# Substitutions in an antibody Fv modelled against thioredoxin-1

This site on thioredoxin-1 from Inbricusvirus inbricus posed a mixed chemical problem: an acidic helix lay beside a proline-containing loop, a β-strand with available backbone groups and a patch of aliphatic side chains. A binder had to accommodate charged, polar and nonpolar surfaces together. All structures and changes in binding were computational predictions, and none was confirmed by measurement.

Target sequence: MTREEFDNAVAVGPKLMVRFTASWCGPCKVYGPVFDEVLDKHPEVNTLVIDADSNKELCASLGVRGLPTTMRFENGALYSTKVGSLTAGQLETILAG

Starting Fv: VH: QVQLVQSGAEVKKPGSSVKVSCKASGGSIRFHPISWVRQAPGQGLEWMGWILRFFGETNYAQKFQGRVIITADESSNTAYMELNSLKSEDTAVYYCAKANPRIEVDGSYITNGSLAIWGQGTMVTVSS VL: DIVLTQTPLSLPVSLGDQASISCRSSQSLLDDDGKNLLHWYLQKPGQSPKLLIYKASKRFSGVPDRFSGSGSGTDFTLKISRVEAEDLGVYFCSQTLDLSSITFGAGTKLELK

Co-folded model of the target and the binder:
């Protein structure tokens, strides 16, 4: 995915959650199920999971240097970025915020 | 709120085609598969296929392969199901439903596939 | 195709009863991550189906806690601890382990005696 393709995807709105991950990332394997369980309860929220190994240039352009990384976009604008595994409560706070 | 609003009821002759629309509001059809499920009168649910617009991917149930065409238009946030060569056995309520999945950009689709949001249904009657 | 067999097909109850509905799969519904890709829907008379339980045991948003799902692999159960009038209708299980061939059980009608 190019940066332009990504920017077009996030512009669809109104709320998009993006998770950056990789198969070699141990913390990502634990975090992924937590993220999925929370977002499974929010069908109104658009969700995108980006594999960092397959999207190295995109990650570089977005400044993603640690995994896992979670980003919230609101109508195409970056609203928050959190690096590291999040709890379900932290994810709900990001979704509410 | 996310809603799926379907086109109105249709009466068709055998051998004709029907195209049912499913307009999403409160959310985008780009990131979640849209499934089509039908229910003949007094019968159970039958999955027909789904579309995931993000990857341009479709899957059709084998029973409908070659007769069904599922499409999506992002600009109108609307999915469509077209069923060709209609028979009386195709008389049913046709539902669209939005799956509750996450999408991996690397070309993989990962989801639990559960159908979280359903349209109101479209009655299609096939009679001569 | 993965066949889902629901029992019973009809379940007469009185309000306040506990109800139990079974769904048996022709093959295991565990994915590579150990998740059971079996879901439960309720269709009330004249309405569209609604998601109740996903991944065998997870309640969807807004579903009362009197609904619970259990089971793993091939055998799954939906329980209602105290049946209310709004719970009447047809319950369907569905599997999504095979996204190219999603299937449903035949349904279980929960109805008043």
């Amino acid at each position: 995915m190019t940066r332009e393709e990504f920017d077009n995807a996030v512009a669809v709105g109104p709320k998009l959650m993006v998770r950056f991950t990789a198969s070699w990332c141990g913390p990502c394997k634990v975090y992924g199920p937590v993220f999925d369980e929370v977002l499974d309860k929010h069908p109104e929220v658009n969700t995108l999971v980006i594999d960092a190994d397959s999207n190295k240039e995109l990650c570089a352009s977005l400044g993603v240097r640690g995994l896992p990384t979670t980003m919230r976009f609101e109508n195409g604008a970056l609203y928050s970025t959190k690096v590291g595994s999040l709890t379900a409560g932290q994810l709900e706070t990001i979704l509410a915020g | 709120q996310v809603q799926l609003v379907q086109s109105g009821a249709e009466v068709k002759k055998p051998g004709s085609s029907v195209k049912v629309s499913c307009k999403a509001s409160g959310g985008s059809i780009r990131f979640h598969p849209i499934s089509w499920v039908r229910q003949a009168p007094g019968q159970g649910l039958e999955w027909m296929g789904w579309i995931l617009r993000f990857f341009g991917e479709t899957n059709y149930a084998q029973k409908f392969q070659g007769r069904v065409i599922i499409t999506a238009d992002e600009s109108s946030n609307t999915a469509y199901m077209e069923l060709n060569s209609l028979k009386s056995e195709d008389t049913a309520v046709y539902y669209c439903a939005k799956a509750n999945p996450r999408i991996e950009v690397d070309g993989s689709y990962i989801t639990n596939g559960s159908l979280a949001i359903w349209g109101q249904g479209t009655m299609v009657t096939v009679s001569s | 195709d993965i066949v889902l067999t629901q029992t019973p097909l009809s379940l007469p109850v009185s309000l306040g009863d506990q109800a139990s509905i079974s769904c048996r799969s022709s093959q295991s519904l565990l994915d590579d991550d150990g998740k059971n890709l079996l879901h439960w829907y309720l269709q009330k008379p004249g309405q569209s189906p609604k998601l109740l339980i996903y991944k065998a045991s997870k309640r969807f948003s807004g579903v009362p806690d009197r609904f619970s799902g259990s089971g793993s692999g091939t055998d799954f159960t939906l329980k209602i601890s105290r049946v209310e009038a709004e719970d009447l209708g047809v319950y369907f299980c569905s599997q999504t382990l095979d996204l190219s061939s999603i299937t449903f059980g035949a349904g279980t009608k929960l109805e008043l005696k």

Numbering is sequential along each chain. Binder residues are marked HC (heavy chain) or LC (light chain), and unmarked residues belong to the target. Each mutant was compared with the parent, the best design up to that point.

In the starting model, CDR-H3 paired with the strand backbone at V49, HC F31 lay against A9, L16 and N46, and HC R102, LC K55 and LC K58 formed salt bridges with D36, D40 and E37, respectively.

## HC P101N+A116P

HC P101N+A116P was predicted to enhance affinity greatly over the parent, here the starting Fv. In CDR-H3, HC P101 had made no steady contact, whereas asparagine formed a backbone hydrogen bond to T47. Replacing proline frees a backbone NH, which may have favored strand pairing. HC P116 packed on P43 as alanine had, while HC F54 lost M1. Both substitutions were carried forward, their contributions unresolved.

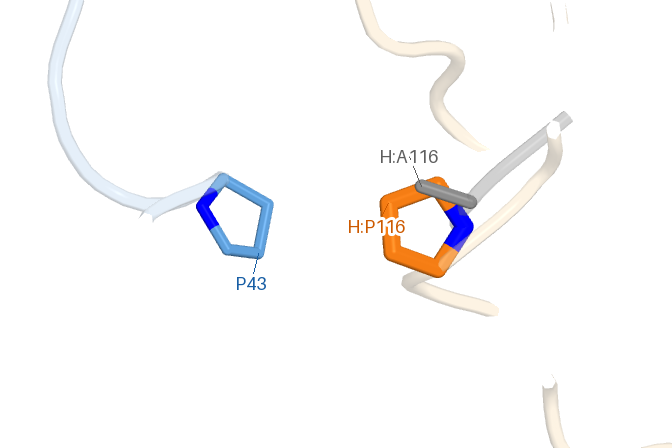
HC A116P beside target P43, with the old side chain gray, the new one orange and target residues blue. Dashes in these pictures mark polar contacts in a single prediction; the description keeps to bonds found in a majority of the models.

## HC G26S + LC Y54W

As for HC G26S + LC Y54W, predicted binding ended up far worse. The CDR-H1 position remained peripheral. The framework tryptophan reached E37 as well as D40, but the HC N100 hydrogen bond and LC K55 salt bridge to D40 disappeared. The larger ring may have disturbed these polar partners.

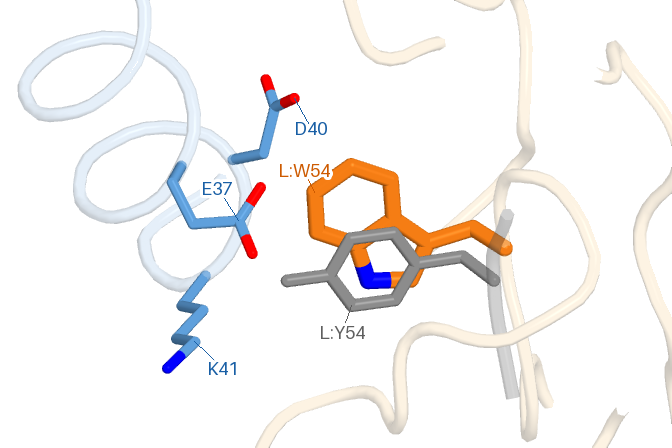
LC Y54W with target E37, D40 and K41.

## HC F31L+H32K

Against the target, the HC F31L+H32K mutant was computed to perform worse than the parent. In CDR-H1, leucine retained V12 and N46 but lost A9 and L16, suggesting that it filled the hydrophobic patch less fully than phenylalanine. HC K32, like the histidine, only grazed the target.

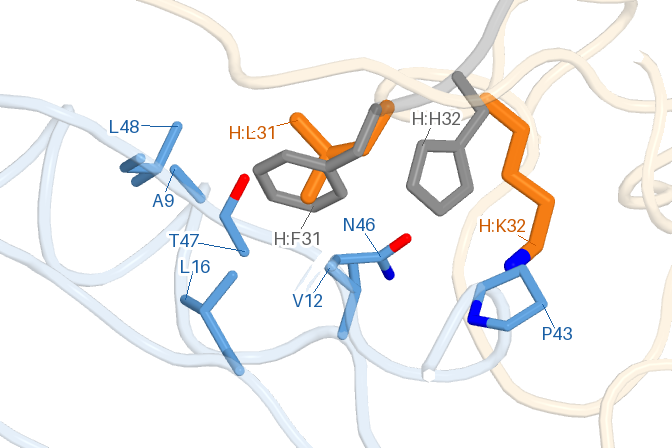
HC F31L+H32K near target A9, V12, L16 and N46.

## HC F31D+Y109N

The model indicated that HC F31D+Y109N severely weakened the interface. The mutant could not be placed reliably, so its contacts were unknown. A carboxylate would be costly to bury where HC F31 had met A9, V12 and L16. HC Y109 in CDR-H3 had lacked steady contact, although a structural role remained possible.

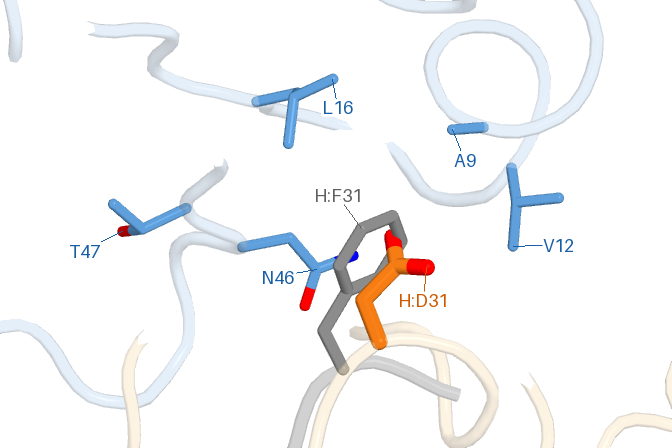
HC F31D with target A9, V12, L16 and N46.

## HC N100V+N112K

HC N100V+N112K seemed, in the prediction, to hurt binding badly. Both CDR-H3 asparagines had hydrogen-bonded to D40, HC N100 through the target backbone. Valine kept only the packing, lysine found no steady partner, and LC F60 lost K41. Positive charge near an acidic helix apparently could not replace well-positioned amides.

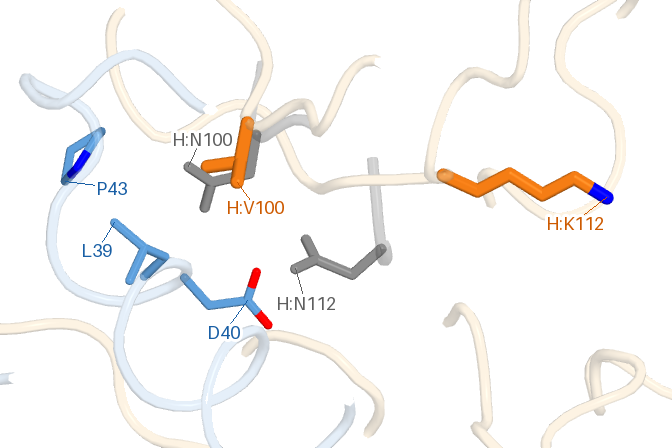
HC N100V+N112K near target L39, D40 and P43.

## HC N100T + LC F60L

The binder carrying HC N100T + LC F60L was predicted to underperform the parent by a wide margin. No dependable complex emerged. Threonine may have been too short to reproduce the HC N100 bond to the D40 backbone, and leucine may have covered K41 and P43 less well than the CDR-L2 phenylalanine.

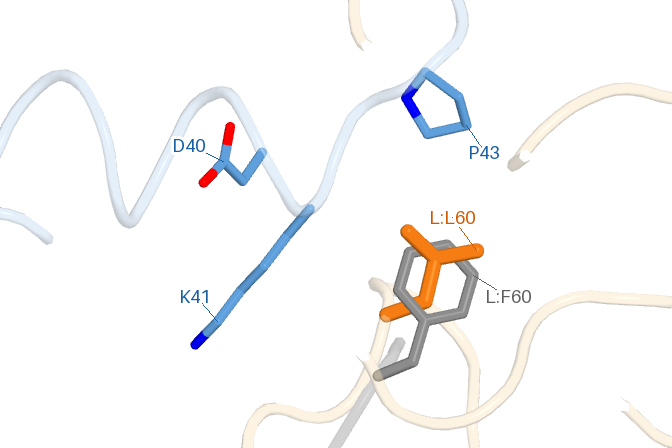
LC F60L with target D40, K41 and P43.

## HC E104Y+G107E

HC E104Y+G107E, compared with the parent, was predicted to enhance affinity. In CDR-H3, tyrosine packed on V49 as glutamate had, and an aromatic ring plausibly suited that nonpolar neighbor better. HC position 107 made no steady contact before or after, while HC F31 gained packing on L48. This mutant became the parent.

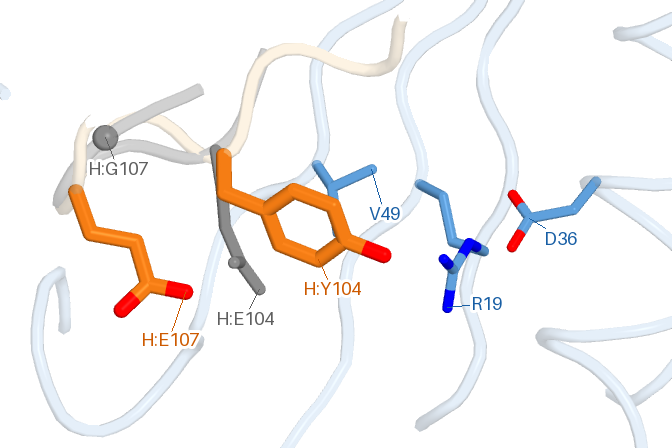
HC E104Y+G107E near target R19, D36 and V49.

## HC H32K+V105I

With HC H32K+V105I, the binder ended up far worse in predicted binding. Lysine, unlike the loosely engaged histidine, hydrogen-bonded to the backbone of P43 and V45 and packed on N46. In CDR-H3, isoleucine kept the V49 backbone pairing and packing on M1 and I50 but lost L48, and HC N112 released D40. The new bonds apparently did not offset these losses.

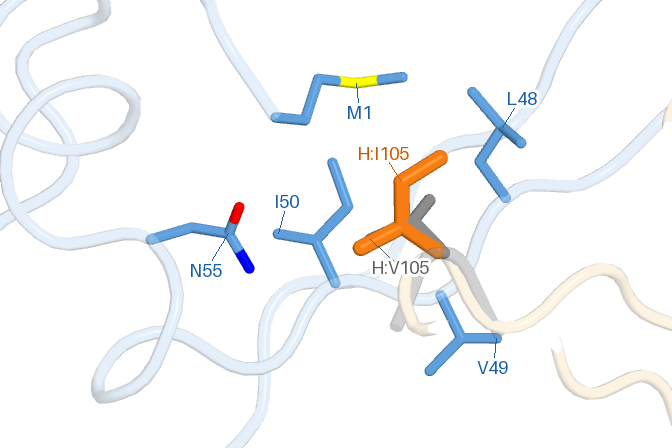
HC V105I with target M1, L48, V49 and I50.

## HC F31L+H32K in the HC Y104 background

On this parent, the HC F31L+H32K mutant was computed to perform far worse. Leucine retained N46 and L48 but lost A9, V12 and L16. Lysine bonded to the V45 backbone and HC F54 regained M1, yet neither appeared to compensate for the uncovered hydrophobic patch.

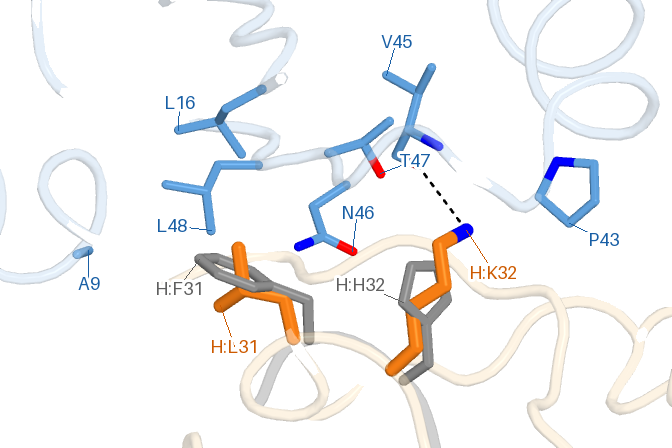
HC F31L+H32K near target A9, L16, V45, N46 and L48.

## HC F31L+P116A

According to the model, HC F31L+P116A greatly weakened the interface. Leucine lost A9, L16 and L48, while alanine still packed on P43. The deficit recurred with HC H32 intact, further implicating the missing ring, although removing proline could also have contributed.

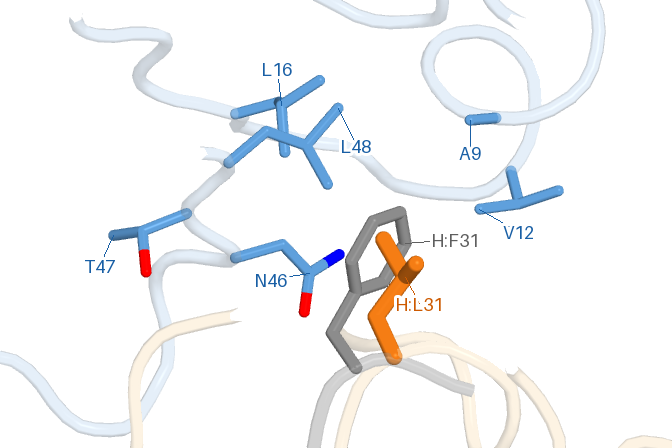
HC F31L with target A9, V12, L16, N46 and L48.

## HC R53P + LC F60A

HC R53P + LC F60A appeared to hurt predicted binding severely. Alanine gave up the phenylalanine's packing on K41 and P43. Backbone bonds from LC S61 to K41 and HC N100 to D40 also vanished, as did HC V105 packing on L48. HC position 53 had no steady contact in either form, but proline might have distorted CDR-H2.

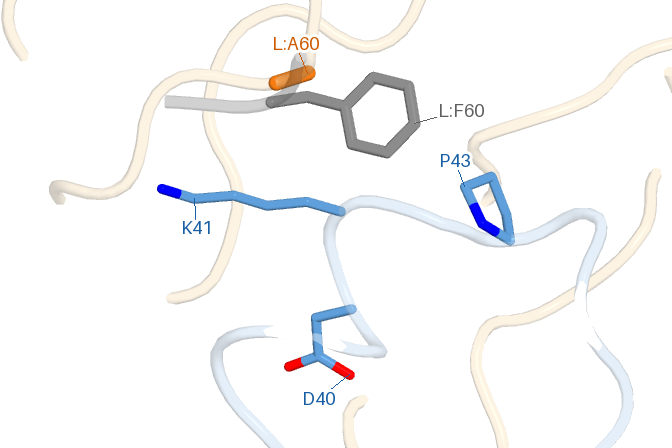
LC F60A with target D40, K41 and P43.

## HC K98R+P116S

The binder carrying HC K98R+P116S was expected to underperform the parent. At the base of CDR-H3, arginine bonded to the backbone of P43, which lysine had only brushed, and HC Y104 gained a hydrogen bond to R19. However, serine largely withdrew from P43 and LC F60 lost K41. These mixed changes did not clearly explain the decline.

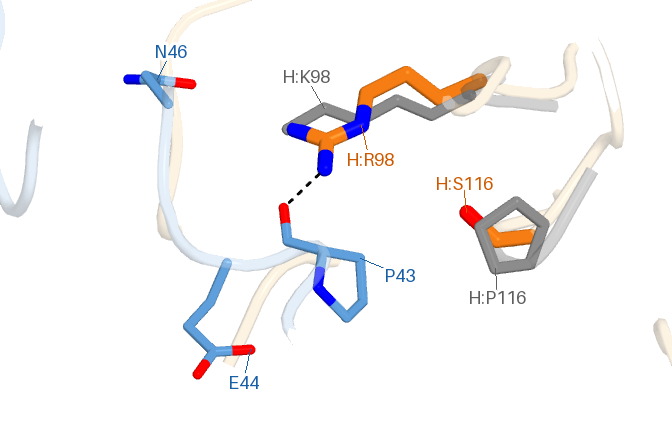
HC K98R+P116S near target P43, E44 and N46.

## HC V105I+P116T

HC V105I+P116T was predicted to reduce affinity sharply relative to the parent. Isoleucine preserved the valine's packing on M1, L48 and I50 and its V49 pairing, and threonine still packed on P43. The contacts therefore offered no explanation, although both poorly performing isoleucine mutants were consistent with a tight fit at HC position 105.

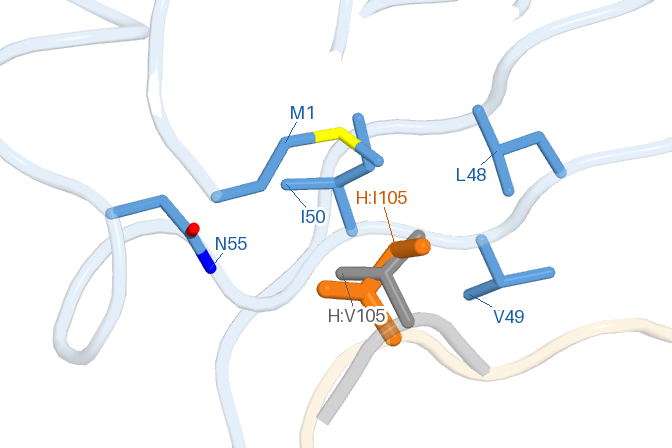
HC V105I with target M1, L48, V49 and I50.

## HC N100T+R102E

As for HC N100T+R102E, computed binding was far worse, and no reliable pose was obtained. In CDR-H3, HC R102 had formed salt bridges with D36 and D40 and packed on L39 and T47. Glutamate would be expected to repel those carboxylates, while threonine removed the amide that had bonded to the D40 backbone.

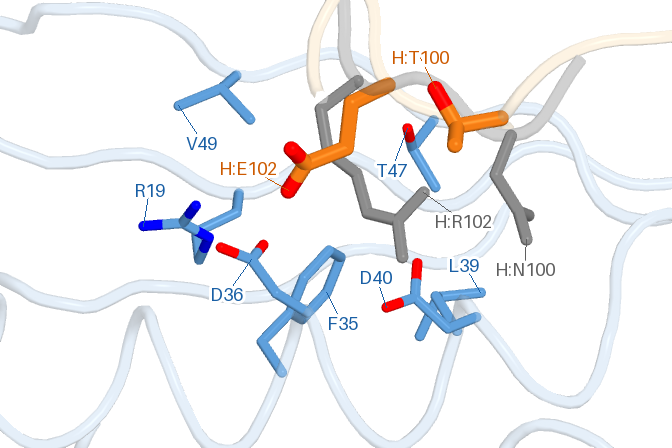
HC N100T+R102E near target D36, L39, D40 and T47.

## HC R30Y+P116D

Against the target, the HC R30Y+P116D mutant was predicted to perform better than the parent. In CDR-H1, arginine had only skimmed N8 and A9, whereas tyrosine packed on V12, plausibly extending the hydrophobic coverage beside HC F31. Aspartate made little contact with P43, but HC K98 now packed there, suggesting that close packing from HC position 116 was dispensable. Both substitutions were carried forward.

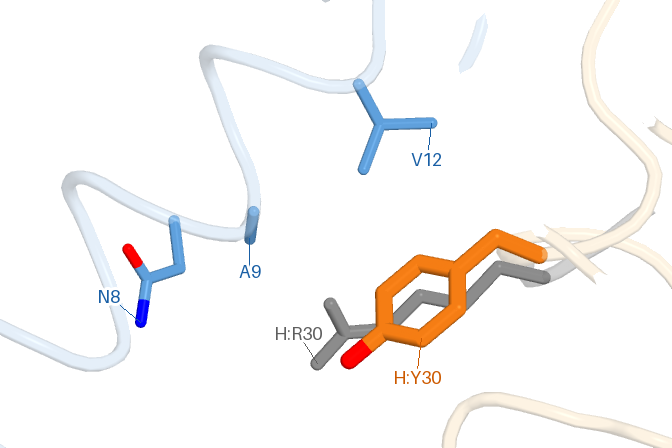
HC R30Y with target N8, A9 and V12.

## HC F31L+H32T

The model indicated that HC F31L+H32T substantially weakened the interface. Threonine preserved the hydrogen bond that HC H32 made to N46 in this parent, but leucine lost L16 and L48. HC F54 shifted from L48 to A9, and HC N100 left D40. New contacts from HC R102 to V49 and HC I103 to the T47 backbone apparently did not compensate.

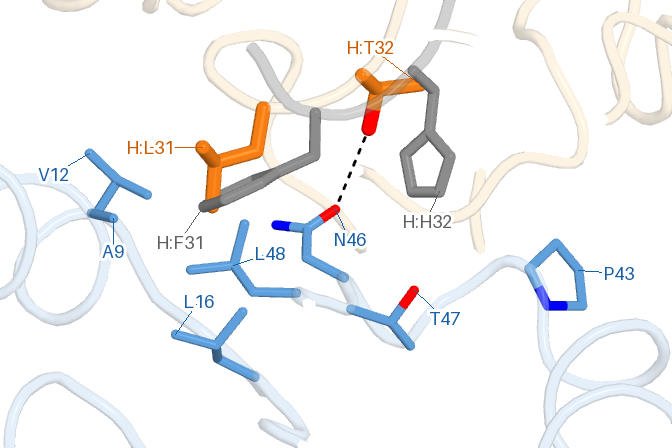
HC F31L+H32T near target A9, V12, L16, N46 and L48.

## HC F54M+Y104D

HC F54M+Y104D seemed, by computation, to hurt binding greatly. Its position on the target was uncertain. Flexible methionine replaced the CDR-H2 ring that had covered M1 and L48, and aspartate put a short, charged side chain where tyrosine had met V49. Either could have undermined the nonpolar packing.

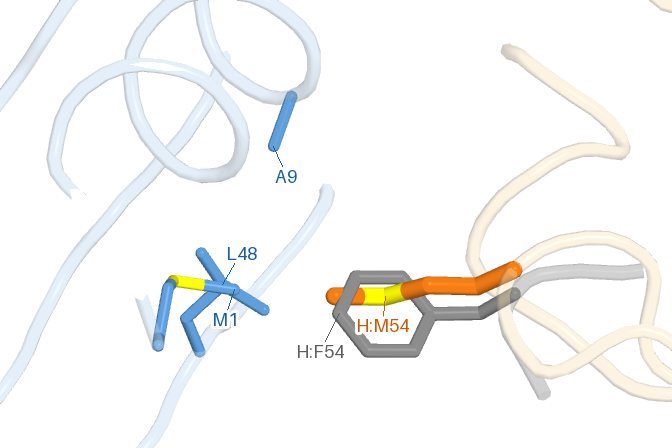
HC F54M with target M1, A9 and L48.

## Final design and requirements of the site

The best design carried HC R30Y+P101N+E104Y+G107E+A116D relative to the start. It had a confidently modelled interface and was predicted to bind far better than the starting Fv.

Final Fv: VH: QVQLVQSGAEVKKPGSSVKVSCKASGGSIYFHPISWVRQAPGQGLEWMGWILRFFGETNYAQKFQGRVIITADESSNTAYMELNSLKSEDTAVYYCAKANNRIYVDESYITNGSLDIWGQGTMVTVSS VL: DIVLTQTPLSLPVSLGDQASISCRSSQSLLDDDGKNLLHWYLQKPGQSPKLLIYKASKRFSGVPDRFSGSGSGTDFTLKISRVEAEDLGVYFCSQTLDLSSITFGAGTKLELK

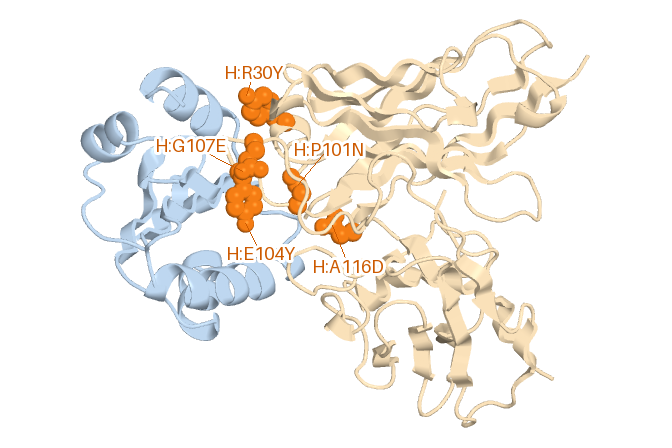
The final complex, with the target pale blue, the binder pale orange and side chains differing from the start as orange spheres.

Because substitutions were made in pairs, individual preferences remained inferences. The predictions favored aromatic coverage of the aliphatic surface: HC F31 on A9, V12, L16 and L48, flanked by HC Y30 and HC F54, with HC Y104 on V49. Along the strand, they favored backbone pairing of HC I103 and HC V105 with V49, a compact valine at the latter position, and asparagine over proline at HC position 101.

At the acidic helix, they favored positive charges at HC R102, LC K55 and LC K58, with the HC N100 amide bonded to the D40 backbone. P43 was best served by designs retaining the LC F60 ring, with support from HC K98 and HC I117.

The predictions argued against shrinking HC F31 or LC F60, enlarging HC V105 or LC Y54, replacing HC N100, and placing acids at HC positions 31, 102 or 104. Additional hydrogen bonds did not rescue mutants that had lost established packing.